Client: The target is a putative host cell surface-exposed lipoprotein Ltp-like HTH region domain-containing protein from Oceanobacillus.

Target sequence: MSVSQENAIRQAESYLDFSAFSKSGLIEQLEYEGFSKEDATFAVENIEVDWRAQAVLHAESYLDFSGFSRSGLIDQLLYEGHSEADANYAAEQVGL

Starting nanobody, numbered sequentially: EVQLVESGGGLVQAGGSLRLSCVASGILIRHFPMAWYRQPPGNERDWVATIYYRITKYADSVKGRFTVSRDNAKNTLYLQMNSLEPEDTATYYCWDDYGDIWGQGTLVTVSS

Backbone model:
């Protein structure tokens, strides 16, 4: 494992400690910080994140910030890059 | 590394308008809550507005007059300030929740 790969992992873990992410969103954030797409993808896959659980955590975070309709919450989760299946699951889990 | 740079402050007469900008680097602002705060002379920093994704919230003192928005392509946060009052005189700061990072501030002076 290269230093760049190790740094990408550490950075990905730091973002996840703060906020929930979709897989594509976390890769995008790492790329913006300057990691190559290859290293960002490696880091995100190496951590073995439960993306369905991330969608639920993401939904909870949005509801802590503001109220949402079911369709509004699903739209927001899809915008963040969660799959339609995970967005629907998350809405159900938070009571919408 | 997260950096925030505010601009757009200046002297304006009461009733006027200004648009503040905050250019971010090191994070994509679309993924994080971003906020504007202001510090009136000799006072503590007060919350003004927050944007998280498409949701905005405002302090009661600015509601209906100020609009927070962002341009994700430019990674820039905006504060449109209309119907300015002398009480809006302050140094305005943008704030990034992830890094708990502040910009340098931009001074807004509203004359009567």
């Amino acid at each position: 494992m290269s230093v760049s790969q190790e740094n990408a992992i550490r950075q990905a873990e730091s973002y996840l400690d703060f906020s929930a992410f979709s897989k594509s969103g976390l890769i995008e954030q790492l790329e913006y910080e300057g990691f190559s797409k290859e290293d960002a993808t490696f880091a995100v896959e190496n951590i073995e994140v439960d993306w369905r659980a991330q969608a639920v955590l993401h939904a909870e975070s949005y509801l802590d910030f503001s109220g949402f309709s079911r369709s509004g919450l699903i739209d927001q989760l899809l915008y963040e890059g969660h799959s339609e299946a995970d967005a629907n699951y998350a809405a159900e889990q938070v009571g919408l | 590394e997260v950096q925030l740079v505010e601009s757009g402050g200046g002297l304006v007469q009461a009733g006027g308008s200004l648009r503040l900008s905050c250019v971010a680097s090191g994070i994509l602002i679309r993924h994080f809550p971003m906020a504007w705060y202001r510090q009136p002379p000799g006072n503590e920093r007060d919350w003004v507005a927050t944007i998280y994704y498409r949701i905005t919230k405002y302090a009661d003192s600015v509601k209906g007059r100020f609009t927070v928005s962002r341009d994700n392509a430019k990674n820039t946060l905006y504060l449109q300030m209309n119907s300015l009052e002398p009480e809006d005189t302050a140094t305005y700061y943008c704030w990034d929740d992830y890094g708990d990072i502040w910009g340098q501030g931009t001074l807004v002076t509203v004359s009567s």

Consultant: All structures and binding effects here are model predictions, so experiments might show something different.

Client: The first step mutates binder Ile27 to Gly and Phe32 to Leu. Ile27 grazes target Gln29 and Tyr32; Phe32 packs against target Tyr15, Phe18, Phe21 and Gln29. Help, hindrance or neither?

Consultant: Neither, in the predictions. Gly27 brushes target Tyr32, and Leu32 keeps only Phe18. The contacts don't explain why that loss is tolerated.

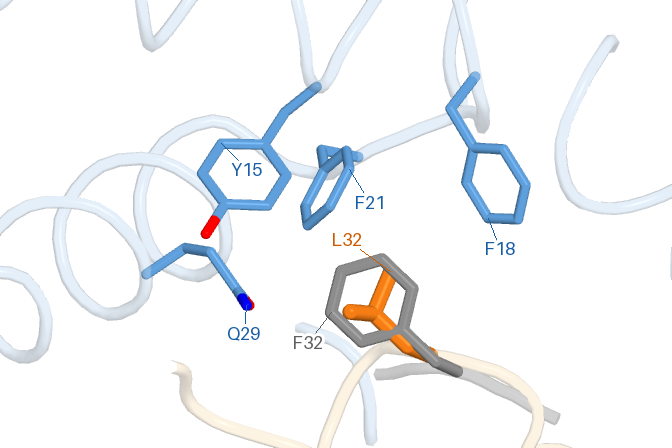
Phe32 to Leu beside target Tyr15, Phe18, Phe21 and Gln29, with the old side chain gray, the new orange and the target blue. Only one of the repeated predictions is pictured each time, with dashes for its possible hydrogen bonds; the text goes by what most predictions agree on, which may be fewer bonds.

Client: Binder Phe32 and Asp97 both touch target Phe18. True or false: Phe32 to Pro with Asp97 to Glu boosts predicted affinity.

Consultant: False; it drops, and no reliable binding arrangement emerges. Proline may distort the loop, though either mutation could be responsible.

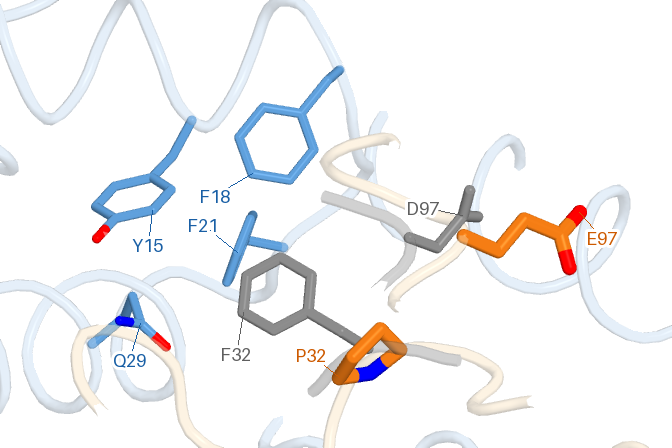
Phe32 to Pro and Asp97 to Glu, with target Tyr15, Phe18 and Phe21.

Client: Binder Arg30 forms a salt bridge with target Glu28. Would Arg30 to Trp, plus Asp97 to Phe beside target Phe18, improve on the running best?

Consultant: No, a predicted setback, with the binder's placement uncertain. Losing the charge pair or adding bulky rings could be the cause.

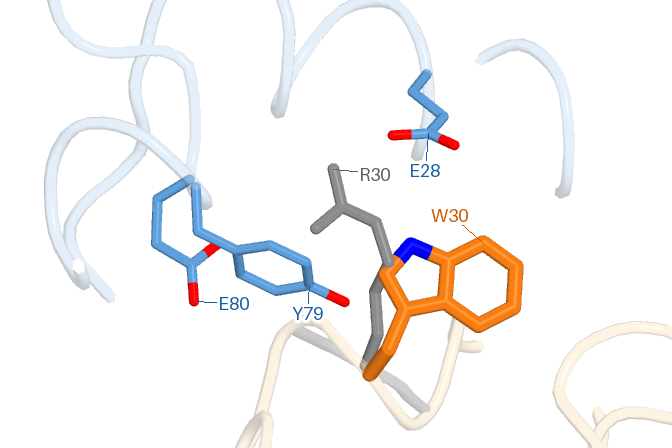
Arg30 to Trp near target Glu28, Tyr79 and Glu80.

Client: Binder Tyr52 rests against target Tyr62 and Phe65. Your verdict on Tyr52 to Phe?

Consultant: Predicted binding hardly changes. Phe52 keeps both partners and adds target Ser61, suggesting the hydroxyl is dispensable.

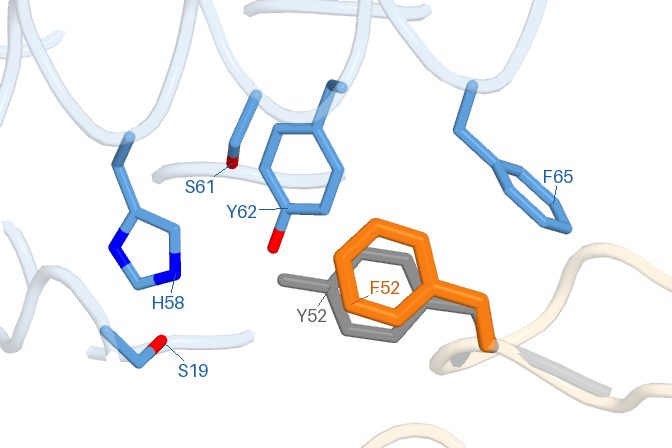
Tyr52 to Phe near target Ser61, Tyr62 and Phe65.

Client: Binder Ile55 touches target Phe65, Ser66 and Phe68. True or false: Ile55 to Asp, with neighboring Tyr52 to Trp, raises predicted affinity.

Consultant: False; it stays level. Asp55 keeps those contacts and hydrogen-bonds to target Ser66, while Trp52 trades Tyr62 for Ser61. Gains and losses may cancel.

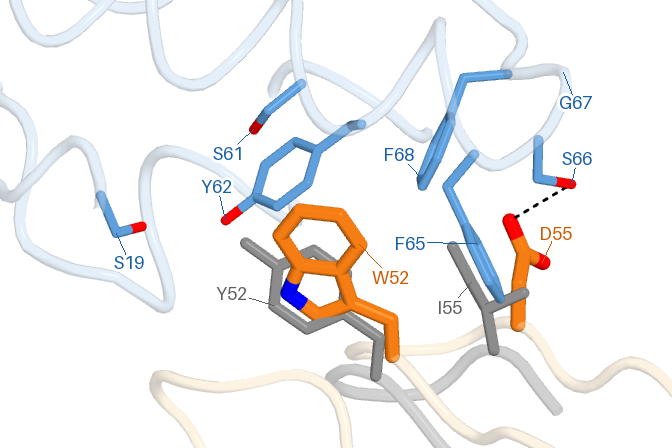
Tyr52 to Trp and Ile55 to Asp, with target Ser61, Tyr62, Phe65 and Ser66.

Client: Binder Tyr53 lies against target Gln76 and Tyr79. Would Tyr53 to Trp, with Tyr52 to Gly, be an improvement?

Consultant: No, predicted binding weakens, and the model cannot place the binder confidently. Glycine may leave a gap by target Phe65, or tryptophan may crowd its surroundings.

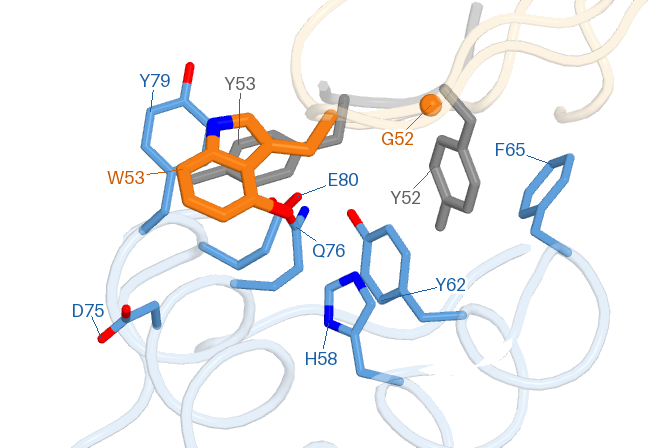
Tyr52 to Gly and Tyr53 to Trp, with target Tyr62, Phe65, Gln76 and Tyr79.

Client: Binder His31 contacts target Phe21 and Gly25 and hydrogen-bonds to Glu28 and Glu80. Does His31 to Asn, with Tyr53 to Phe, help or hinder?

Consultant: Neither, by prediction, so the starting design remains the running best. Asn31 keeps target Phe21 and bonds to Gln29 instead; Phe53 meets Tyr62, Phe68 and Gln76. The new contacts perhaps offset the old.

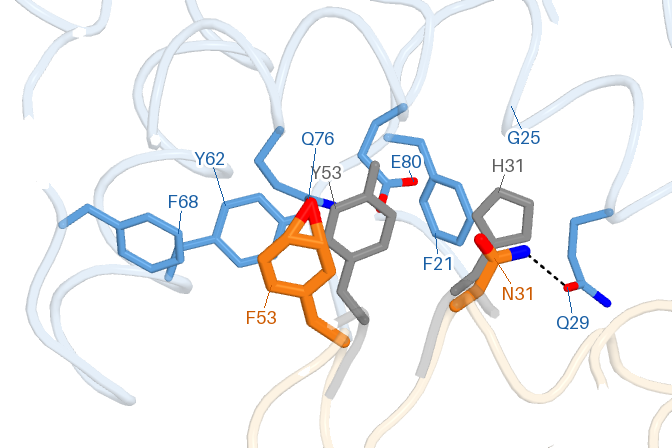
His31 to Asn and Tyr53 to Phe, with target Phe21, Gln29, Tyr62 and Gln76.

Client: True or false: at those same binder sites, His31 to Tyr with Tyr52 to Val boosts predicted affinity.

Consultant: True, and both mutations carry forward. Tyr31 covers target Phe21, Gly25 and Glu28, hydrogen-bonding to Glu28, while Val52 retains Tyr62 and Phe65. Binder Pro33 gains target Phe18, though Arg30 loses its salt bridge. The larger ring may cover the helix better, but neither mutation is isolated.

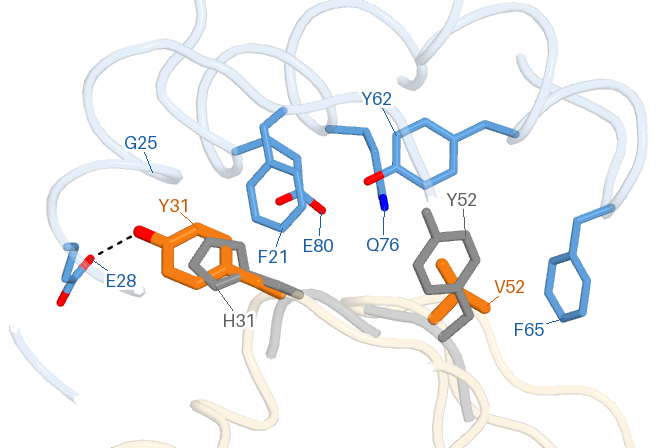
His31 to Tyr and Tyr52 to Val, with target Phe21, Glu28, Tyr62 and Phe65.

Client: Binder Arg30 now lies on target Tyr79 and Lys57 on target Phe65, each hydrogen-bonding to its partner's backbone. Would Arg30 to Met with Lys57 to Met improve the running best?

Consultant: No, a computed setback. The packing survives but the hydrogen bonds vanish, which probably matters: methionine offers a similar greasy stalk without a donor at its tip.

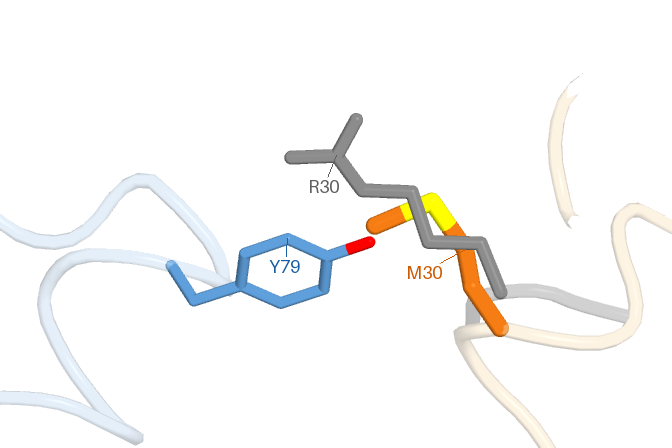
Arg30 to Met beside target Tyr79.

Client: Binder Gly26 hydrogen-bonds through its backbone to target Gln29. Your verdict on Gly26 to Ser?

Consultant: A predicted help, and it joins the running best. That bond persists, and binder Ala24 gains a backbone hydrogen bond to target Tyr32. Replacing flexible glycine may steady the start of CDR1.

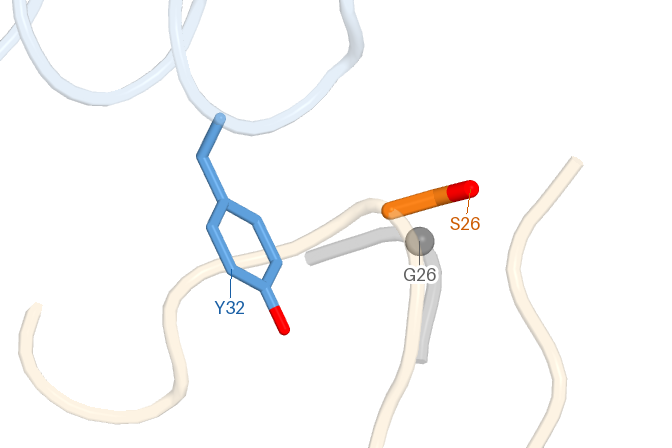
Gly26 to Ser near target Tyr32.

Client: Binder Ile27 skims target Gln29 and Tyr32; Tyr31 spans target Phe21, Gly25, Glu28 and Glu80. True or false: Ile27 to Leu with Tyr31 to Asn raises predicted affinity.

Consultant: False; it falls. Leu27 stays peripheral, and Asn31 holds just target Phe21 and a bond to Gln29. Asparagine, tolerated in place of histidine, probably cannot match tyrosine's coverage.

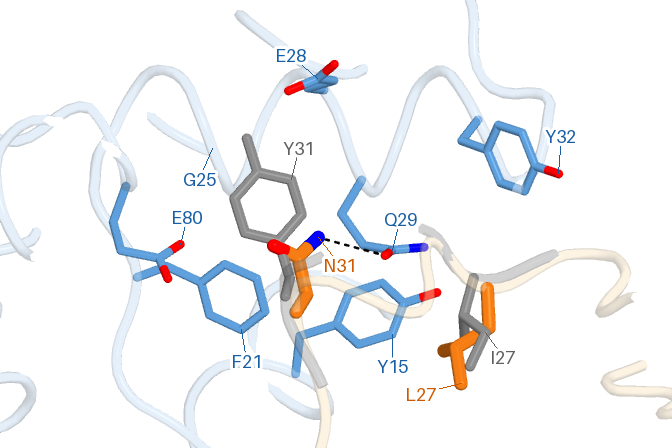
Ile27 to Leu and Tyr31 to Asn, with target Phe21, Glu28, Gln29 and Tyr32.

Client: Binder Leu28 packs against target Glu28 and Tyr32, its backbone bonding to Gln29. Would Leu28 to Ile with Tyr31 to Met be an improvement?

Consultant: No, modelled binding worsens. Ile28 keeps those contacts. Met31 retains much of the packing but cannot donate tyrosine's hydrogen bond to target Glu28, and binder Ala24 loses its bond too. Either loss could contribute.

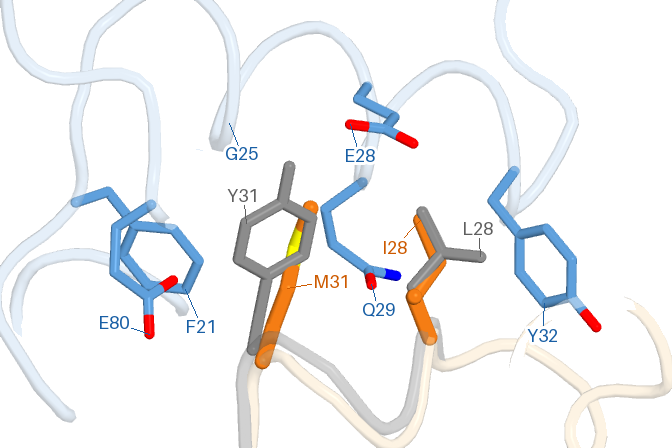
Leu28 to Ile and Tyr31 to Met, with target Phe21, Glu28, Gln29 and Tyr32.

Client: Binder Phe32 still sits among target Tyr15, Phe18 and Phe21. Does Phe32 to Thr, with Leu28 to Val, help or hinder?

Consultant: A large predicted hindrance, leaving no trustworthy complex. Both replacements are shorter and branch near the backbone, so they may fail to reach their hydrophobic partners.

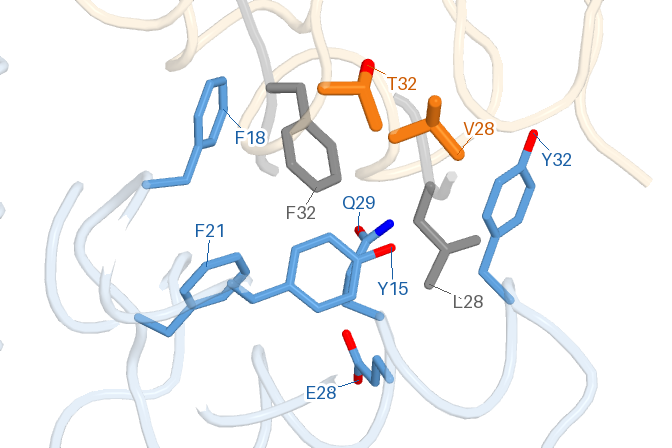
Leu28 to Val and Phe32 to Thr, with target Tyr15, Phe18, Phe21 and Tyr32.

Client: True or false: in that aromatic cluster, binder Phe32 to Trp alone boosts predicted affinity.

Consultant: False; it holds about level. Trp32 keeps the target's rings, adds Ser19 and hydrogen-bonds to Gln29. But binder Pro33 and Asp97 leave target Phe18, and Ala24 loses its bond, perhaps cancelling the gain.

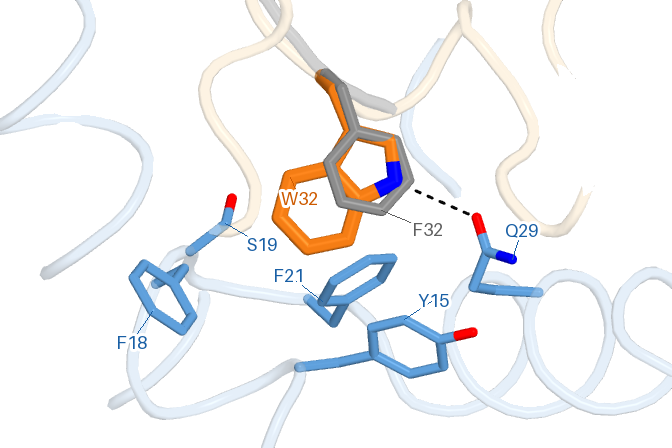
Phe32 to Trp among target Tyr15, Phe18, Ser19, Phe21 and Gln29.

Client: Binder Tyr31 still bonds to target Glu28. Would Tyr31 to Thr improve the running best?

Consultant: No, a severe predicted setback. Thr31 reaches only target Phe21, and binder Pro33 loses target Phe18. Arg30 regains its salt bridge, evidently without compensating. This single mutation suggests that tyrosine's reach along the helix matters.

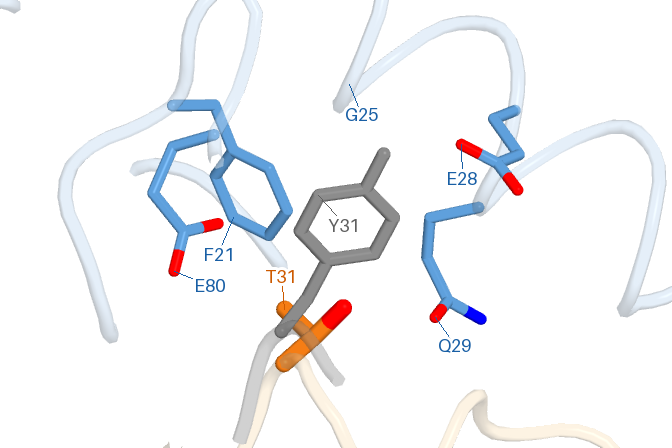
Tyr31 to Thr near target Phe21, Gly25, Glu28 and Glu80.

Client: Binder Ser26 bonds through its backbone to target Gln29, and Tyr53 touches target Gln76. Your verdict on Ser26 to Ile with Tyr53 to Ser?

Consultant: A predicted help, and both are kept. Ile26 preserves the bond and reaches target Glu33. Ser53 touches target Tyr62 and hydrogen-bonds to Gln76 and Glu80. Binder Arg54 gains a salt bridge with target Asp75, and Arg70 bonds to target Tyr79. Removing the ring may let CDR2 settle closer, though the credit cannot be divided.

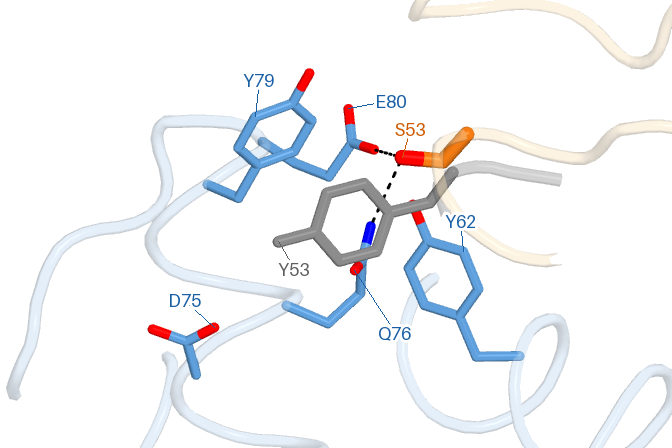
Tyr53 to Ser near target Tyr62, Asp75, Gln76, Tyr79 and Glu80.

Client: Which design is best overall?

Consultant: That one, with a confidently modelled interface and far better predicted binding than the start. It carries Gly26 to Ile, His31 to Tyr, Tyr52 to Val and Tyr53 to Ser.

Final sequence: EVQLVESGGGLVQAGGSLRLSCVASIILIRYFPMAWYRQPPGNERDWVATIVSRITKYADSVKGRFTVSRDNAKNTLYLQMNSLEPEDTATYYCWDDYGDIWGQGTLVTVSS

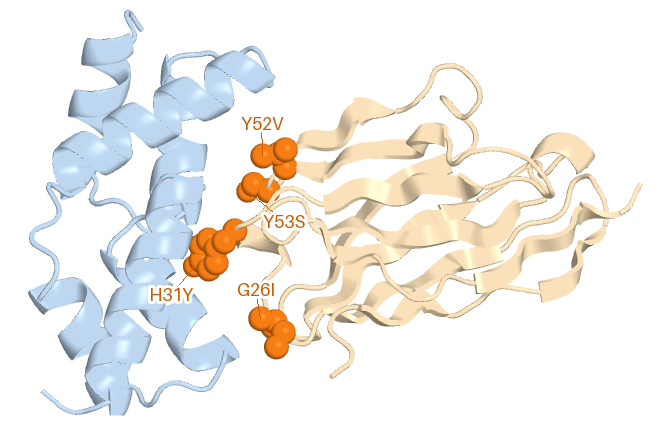
The final complex, target pale blue and binder pale orange, with side chains that differ from the start as orange spheres.

Client: So what does this target want from a binder?

Consultant: In CDR1, the predictions favor tyrosine at 31, covering target Phe21 and Gly25 while bonding to Glu28, and a large hydrophobic residue at 32 among target Tyr15, Phe18 and Phe21. Binder Leu28 rests on target Tyr32, and serine or isoleucine appears preferable to glycine at 26. From CDR3, Tyr98 adds hydrogen bonds to target Gln11 and Ser14.

In CDR2, they favor hydrophobic packing at 52 against target Tyr62 and Phe65, where valine suffices, and apparently a small polar residue at 53 facing target Gln76 and Glu80, with Arg54 pairing with target Asp75. Keep hydrogen-bond donors at binder positions 30 and 57.

The clearest thing to avoid is shrinking Tyr31. Proline or threonine at 32, glycine at 52, and bulky rings at 30 and 97 also look risky, although each appears only alongside another mutation.